Target, the DNA-directed RNA polymerase subunit Rpo4 from Candidatus Aenigmatarchaeota archaeon: MEIINEQPITFAEAKEIMEKRSKKSRNLAYEQNNALEHLSKFTKLSAKDVLKLKEELSKIQKLKAEHIVQICNLLPTTKDELRAILYKDYTLFEDSELNTVLEAVKKFL

Starting binder, a nanobody numbered sequentially along its chain: QVQLQESGGGLVQAGGSLRLSCAASGSSIESYIMGWYRQAPGKQRELVAHSRGERLKYYADSVKGRFTISRDNAKNTVYLQMNSLKPEDTAVYYCNAIRLFLGRPEPQYWGQGTQVTVSS

The two are predicted to dock like this:
Amino acid sequence: MEIINEQPITFAEAKEIMEKRSKKSRNLAYEQNNALEHLSKFTKLSAKDVLKLKEELSKIQKLKAEHIVQICNLLPTTKDELRAILYKDYTLFEDSELNTVLEAVKKFL
Amino acid sequence: QVQLQESGGGLVQAGGSLRLSCAASGSSIESYIMGWYRQAPGKQRELVAHSRGERLKYYADSVKGRFTISRDNAKNTVYLQMNSLKPEDTAVYYCNAIRLFLGRPEPQYWGQGTQVTVSS
């Protein structure tokens, strides 16, 4: 049994190392670093919008507090992402409920 | 795989306006963070603007208030409206697409660029 929500630190490190090796000789690292730096700074909701999203998500009875925190942090827009966040609880949700979660996130995007 | 094609560049007098378009194919832009970068001769490529969805937008300080990024998901196109252009805005402008999965960026895609030249 594999843990879907396990943080793959080794995967992320392996991916970055492979990208550095393949792109180091072509000056692609400069452009990628510039984009990644700005993404890390400007792809999150403001604290005010996080509170509003939390309030909307709290109306969905099947969501646990831990789900809501992860949804606010990661801002999933696909069912594959939501499946990873919900993990074992994913099968408890009907398709319409999953869509309601995704649409709530999209309102803030 | 996303393919990006910029258009709308050209020569314009200072104070003028241009609207750049970036048409995407191969995948919907709806799930992508779409951005505009620029590179002037002898300078490093710099971020001008990006958007995540329709609401989360960023502008470099040098263009804030003058440039507007927008998107039309039905046309699979992202725009950069450039007003009050200055000679310092002269550069090749590149469209960029990045998708996140669980907050992690996947490999990004670039267009080939469109030249914007602002004469004084």
């Amino acid at each position: 049994m594999e843990i879907i929500n396990e943080q793959p630190i080794t995967f992320a490190e392996a991916k970055e190392i492979m990208e550095k090796r393949s792109k180091k000789s072509r000056n692609l690292a400069y452009e990628q670093n510039n984009a990644l730096e700005h993404l890390s700074k400007f792809t999150k909701l403001s604290a005010k919008d996080v509170l509003k999203l939390k309030e909307e998500l709290s109306k969905i009875q099947k969501l646990k507090a831990e789900h809501i925190v992860q949804i606010c942090n990661l801002l999933p827009t696909t069912k594959d992402e939501l499946r990873a966040i919900l993990y074992k609880d994913y099968t408890l949700f009907e398709d319409s409920e999953l869509n309601t979660v995704l649409e709530a996130v999209k309102k803030f995007l | 795989q996303v393919q990006l094609q910029e258009s709308g560049g050209g020569l314009v007098q200072a104070g003028g306006s241009l609207r750049l378009s970036c048409a995407a194919s191969g995948s919907s832009i709806e799930s992508y963070i779409m951005g505009w970068y620029r590179q002037a001769p002898g300078k490093q490529r710099e971020l001008v603007a990006h958007s995540r969805g329709e609401r989360l937008k960023y502008y470099a300080d040098s263009v804030k208030g003058r440039f507007t990024i927008s998107r039309d998901n039905a046309k699979n196109t992202v725009y950069l409206q450039m007003n009050s252009l200055k000679p310092e805005d002269t550069a090749v402008y590149y469209c960029n697409a990045i998708r996140l999965f669980l907050g992690r960026p996947e490999p990004q895609y670039w267009g080939q660029g469109t030249q914007v030249t602002v004469s004084s």

The site was mostly helical. The binder's CDR2 lay against target F42, T43, L45 and the C-terminal F108 and L109, while CDR3 reached a patch where target L74, A84 and I85 adjoined the acidic D80 and E81. All structures and binding outcomes here were computational predictions, not experimental measurements.

## Variant 1: F101->R, G103->L

In CDR3, F101 rested on target D80 and E81, and G103 grazed target L74. The variant ranked worse than its parent, the best design so far, and could not be placed reliably. Nearby acids evidently did not guarantee a gain from arginine; losing the ring or the glycine's flexibility may have cost more.

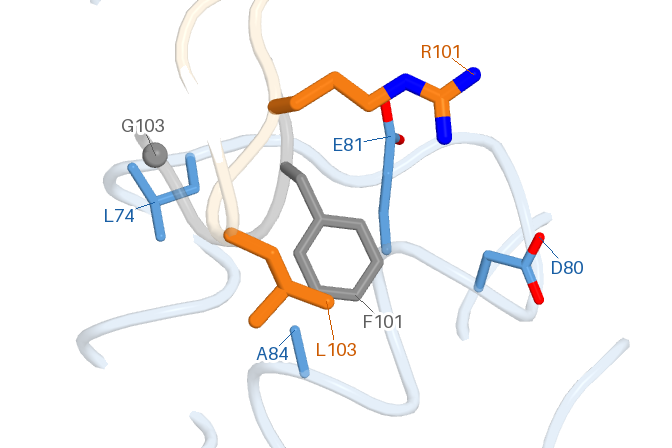
F101->R and G103->L near target L74, D80 and E81, with old side chains gray, new ones orange and target residues blue. Each close-up shows one of several predicted models, with close polar atoms joined by dashes; the text counts only contacts that most of the models share.

## Variant 2: L56->R, Q108->E

L56 in CDR2 lay against target T43, L45 and L109, while Q108 in CDR3 brushed target Q32. The predicted effect was strongly negative. No dependable pose emerged to show whether one mutation or the combination was responsible.

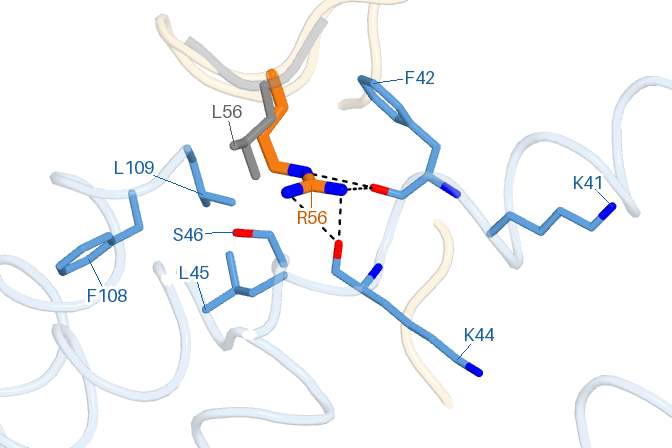
L56->R near target F42, L45 and L109.

## Variant 3: G103->N, E106->A

Both mutations fell in CDR3, where G103 just reached target L74 and E106 had no lasting contact. This variant was predicted to bind worse. Its placement was uncertain, but with so little direct contact at stake, altered loop shape was a possible cause.

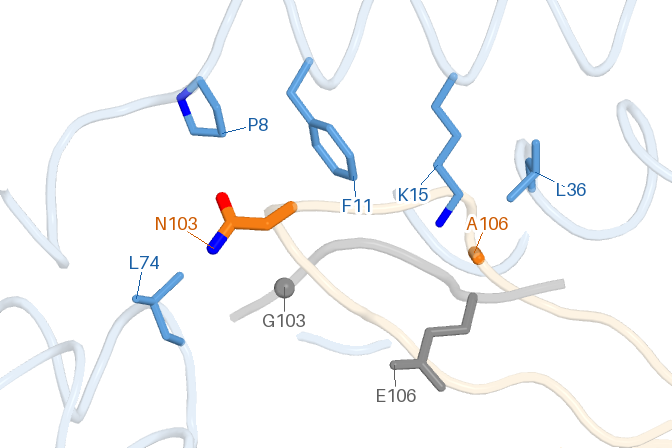
G103->N and E106->A laid onto the parent's pose, near target K15, L36 and L74.

## Variant 4: L100->H, L102->H

In CDR3, L100 lightly touched target T43 and E81. L102 nestled among target L74, E81, A84 and I85, with a backbone hydrogen bond to E81. The pair ranked worse and gave no reliable pose. Polar histidine may have suited the largely nonpolar patch around L102 poorly, though neither mutation was tested alone.

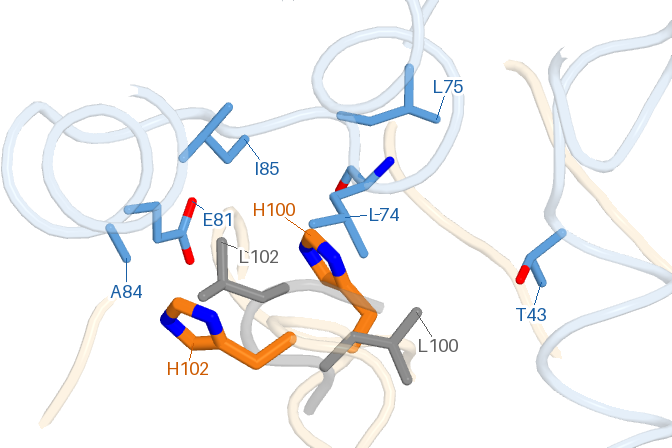
L100->H and L102->H near target T43, L74, E81 and I85.

## Variant 5: S31->N, F101->W

S31 in CDR1 had no consistent partner, and F101 in CDR3 lay on target D80 and E81. The variant was predicted to bind better and became the parent. In a shifted pose, N31 hydrogen-bonded to target T77, while W101 kept both acidic neighbors. Asparagine's longer reach and tryptophan's broader ring could each have helped.

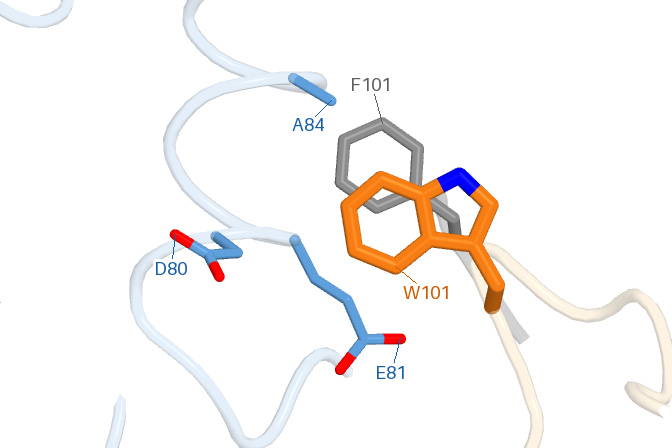
F101->W beside target D80, E81 and A84.

## Variant 6: R52->S, G53->A

R52 in CDR2 leaned on target T43, L75 and L109 and hydrogen-bonded to the L75 backbone; G53 skimmed target L109. By the model, this variant was far less likely to bind, and its pose was unresolved. Serine probably could not span arginine's contacts, and alanine may also have strained the turn.

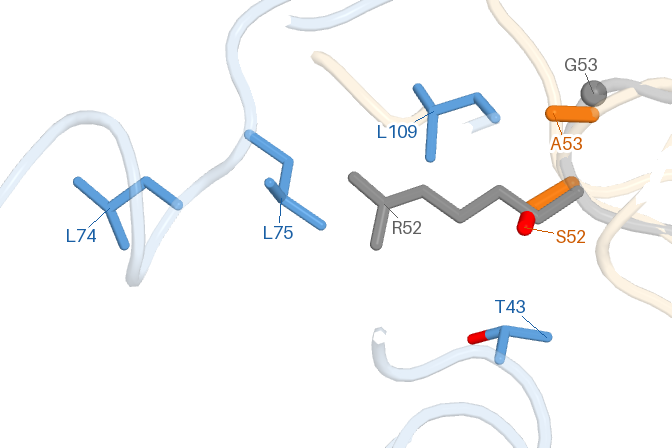
R52->S and G53->A laid onto the parent's pose, near target T43, L75 and L109.

## Variant 7: E106->A

E106 in CDR3, which made no persistent target contact, was now mutated alone. The predicted effect was negative. The pose moved, but alanine found no partner either, so direct contacts did not explain the loss.

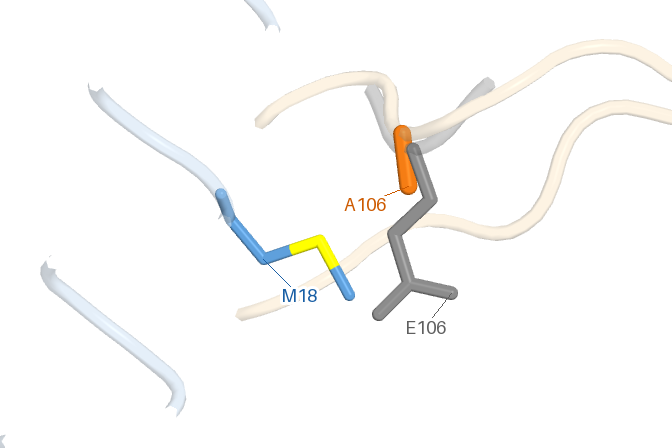
E106->A and target M18, with the parent laid onto the new pose.

## Variant 8: L56->R

In the parent's CDR2, L56 sat against target L45 and L109. The variant ranked about the same and was not kept. R56 hydrogen-bonded to the backbone of target K41, F42, K44 and F108 and lay against F42 and L109. As the pose shifted, binder H50 and R52 gained target F42, but R52 lost target T43 and L75, and L102 lost target A84. Gains and losses plausibly canceled.

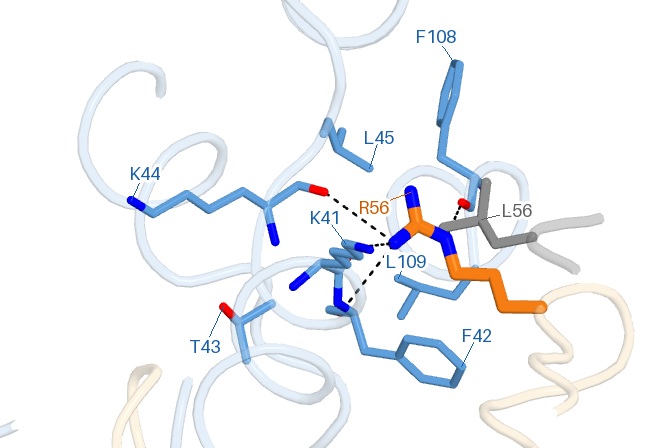
L56->R among target K41, F42, K44, F108 and L109.

## Variant 9: L56->I, Y58->R

Within CDR2, L56 contacted target L45 and L109, and Y58 rested on target F42. Predicted binding was much weaker. The binder shifted, leaving I56 with only glancing contacts and R58 with no stable partner. Isoleucine's earlier branching may have fitted poorly, and arginine may have been unwelcome near target K41.

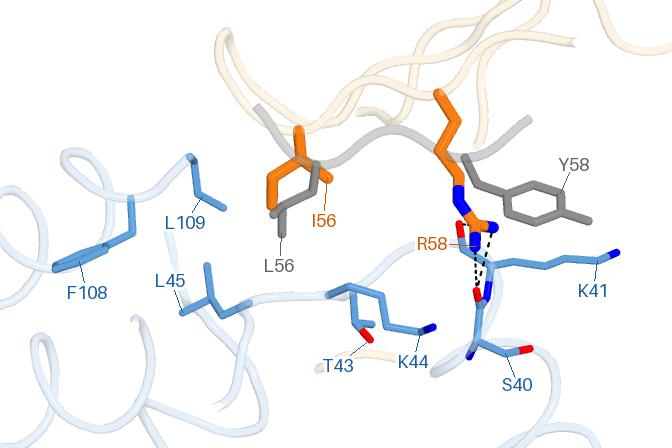
L56->I and Y58->R near target K41, L45 and L109.

## Variant 10: E54->R, L56->R

E54 in CDR2 scarcely touched target L109, while L56 lay on target L45 and L109. This combination ranked better and was carried forward. In the shifted pose, R54 formed a salt bridge with target E103 and a backbone-to-backbone hydrogen bond with L109. R56 bonded to the backbone of target F42, K44 and F108, and binder I33, H50 and R52 closed around F42. Since L56->R alone had been neutral, the charge reversal at position 54 probably supplied the gain, by itself or in concert with R56.

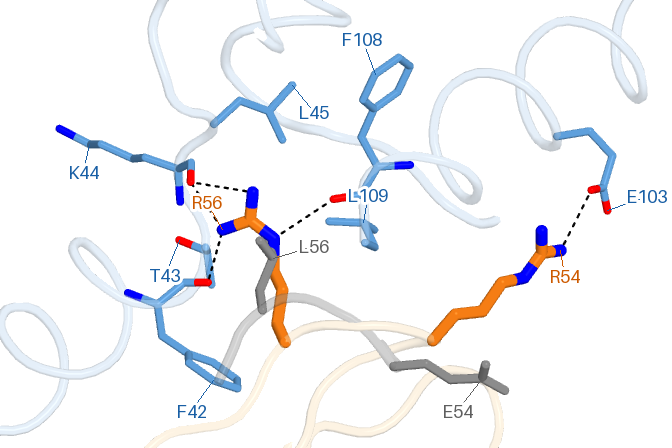
E54->R and L56->R near target F42, K44, E103 and L109.

## Variant 11: G53->N, Y58->F

In CDR2, G53 grazed target L109, and Y58 lay against target H38 and F42. The variant ranked far worse, with no trustworthy pose. Glycine permits backbone angles that most residues resist, so a disturbed turn was plausible, but its effect could not be separated from that of the lost hydroxyl.

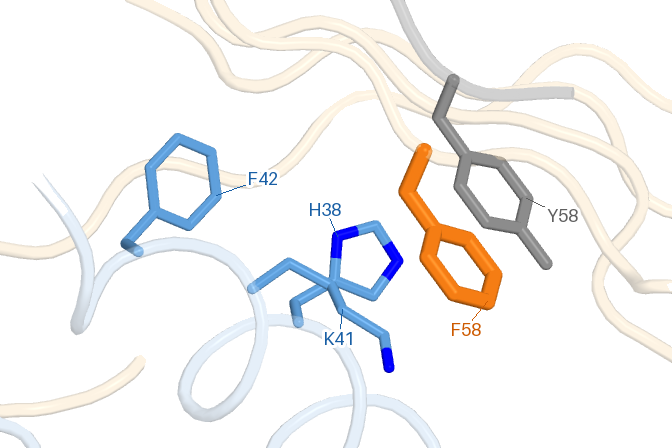
Y58->F near target H38, K41 and F42.

## Variant 12: R54->L, W101->F

R54 in CDR2 paired with target E103 and bonded to the L109 backbone; W101 in CDR3 covered target D80 and E81. This variant was less likely to bind, by the model. L54 only brushed L109, while F101 kept both neighbors. A new salt bridge from framework R45 to target E31 apparently did not offset the lost bonds and smaller ring.

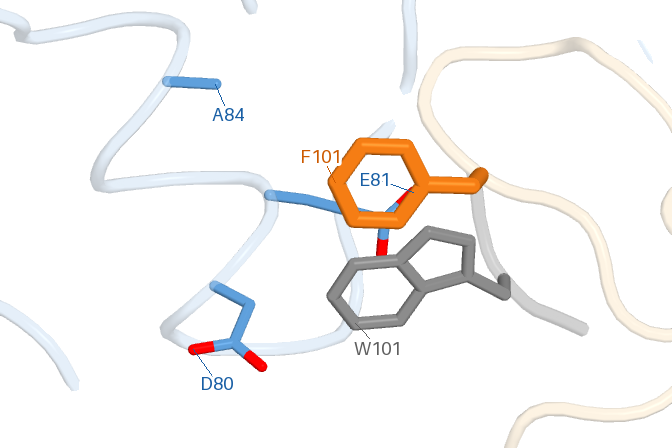
W101->F beside target D80, E81 and A84.

## Variant 13: Y58->N

The ring of Y58 in CDR2 contacted target H38 and F42. The variant was predicted to bind more tightly and became the parent. N58 settled against target K41 instead. A small, neutral polar group may have suited that lysine's surroundings, although the contacts alone did not account for the gain.

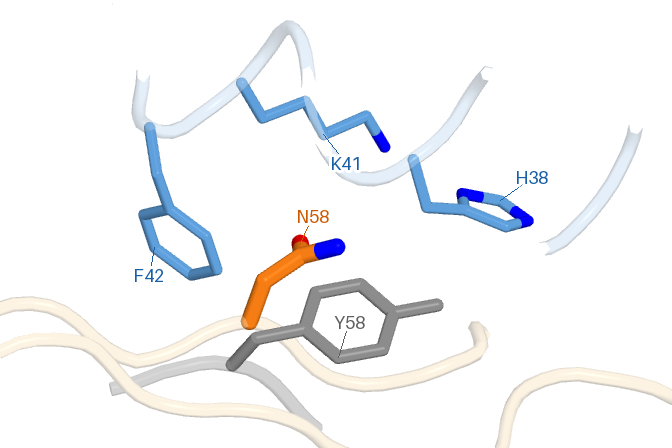
Y58->N near target H38, K41 and F42.

## Variant 14: W101->F

This single mutation returned W101 in CDR3, still lying on target D80 and E81, to its starting identity. The variant ranked far worse. Phenylalanine touched the same residues, suggesting that tryptophan's advantage lay in its larger surface or more polar ring. The comparison isolated the value of W101 in this parent.

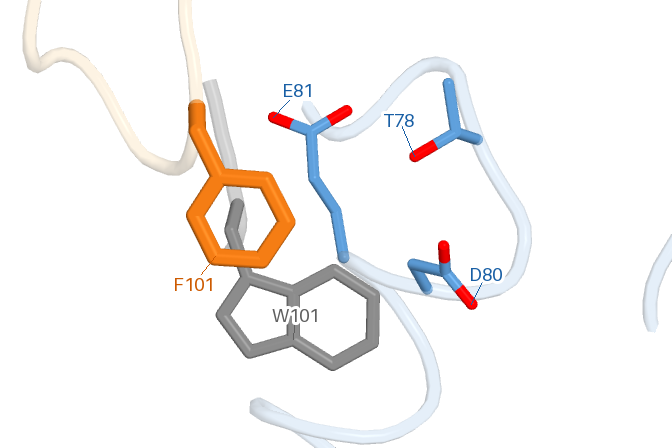
W101->F beside target T78, D80 and E81.

## Variant 15: K57->M, P105->I

K57 in CDR2 made slight contact with target F42, and P105 in CDR3 rested on target L39. The predicted effect was negative. M57 remained peripheral, I105 barely reached L39, and binder H50 traded target H38 for L39. Proline's rigidity may have helped hold CDR3 against the helix.

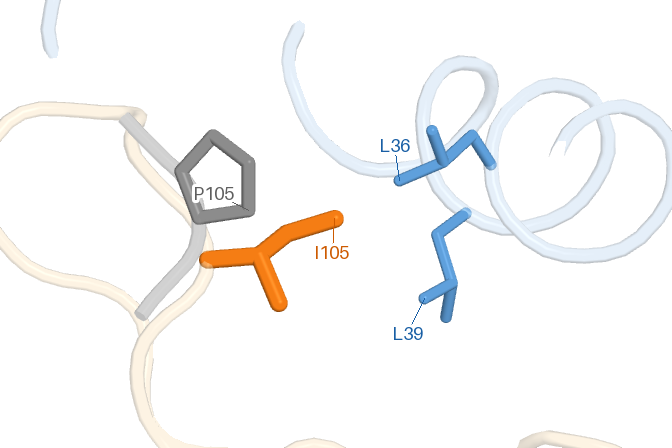
P105->I near target L36 and L39.

## Variant 16: R55->Q, L102->I

R55 in CDR2 lay on target F108 and hydrogen-bonded to the backbone of K107 and L109. L102 in CDR3 fitted against target L74, E81 and I85. The variant was predicted to bind far worse, and no convincing pose was found. Glutamine's shorter reach or isoleucine's different branching could have loosened either anchor.

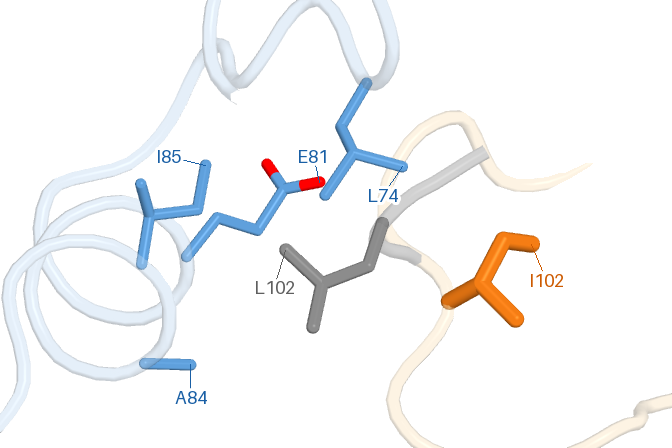
L102->I laid onto the parent's pose, near target L74, E81, A84 and I85.

## Variant 17: R55->I, L102->M

The same positions changed again: R55 at the target's C-terminus and L102 at its L74 and I85 patch. The result ranked far worse. I55 contacted target F108 and L109 but lacked the bond to K107, while M102 kept leucine's partners and added target A84. The pose shifted, separating binder N31 from target T77 and binder H50 from target H38. The lost hydrogen bonds may have outweighed the added nonpolar contact.

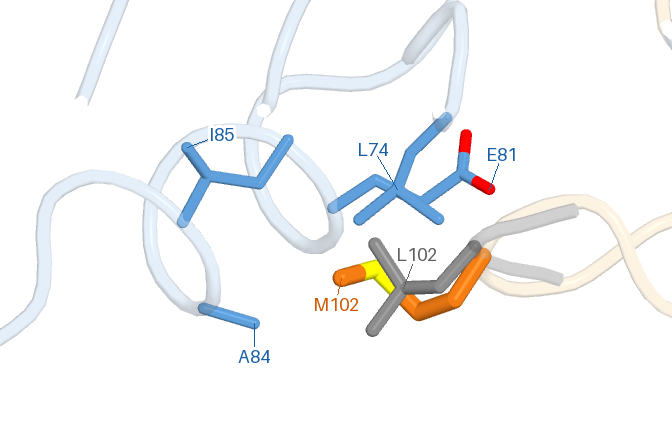
L102->M among target L74, E81, A84 and I85.

## The resulting design

Variant 13 was the best overall: QVQLQESGGGLVQAGGSLRLSCAASGSSIENYIMGWYRQAPGKQRELVAHSRGRRRKNYADSVKGRFTISRDNAKNTVYLQMNSLKPEDTAVYYCNAIRLWLGRPEPQYWGQGTQVTVSS

It carried S31->N, E54->R, L56->R, Y58->N and F101->W. It ranked far better than the start, with moderate confidence in its predicted interface.

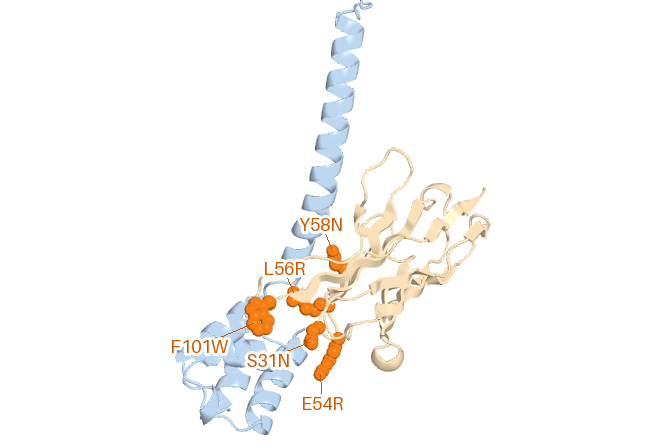
The final complex, with the target pale blue, the binder pale orange and the mutated side chains as orange spheres.

The predictions favored an arginine-rich CDR2, with R52, R55 and R56 donating hydrogen bonds to target backbone around F42 and the C-terminus, and R54 pairing with target E103. In CDR3 they favored tryptophan at 101 over target D80 and E81, and leucine at 102 against target L74 and I85. Asparagine suited binder position 58, beside target K41, and possibly 31, beside target T77.

Single mutations supported W101, N58 and the retention of E106; the other preferences rested on paired changes. With that caveat, the predictions argued against shortening the arginines at binder positions 52, 54 and 55, reshaping L102, or replacing G53, G103 or P105, which may have set the shape of the loops.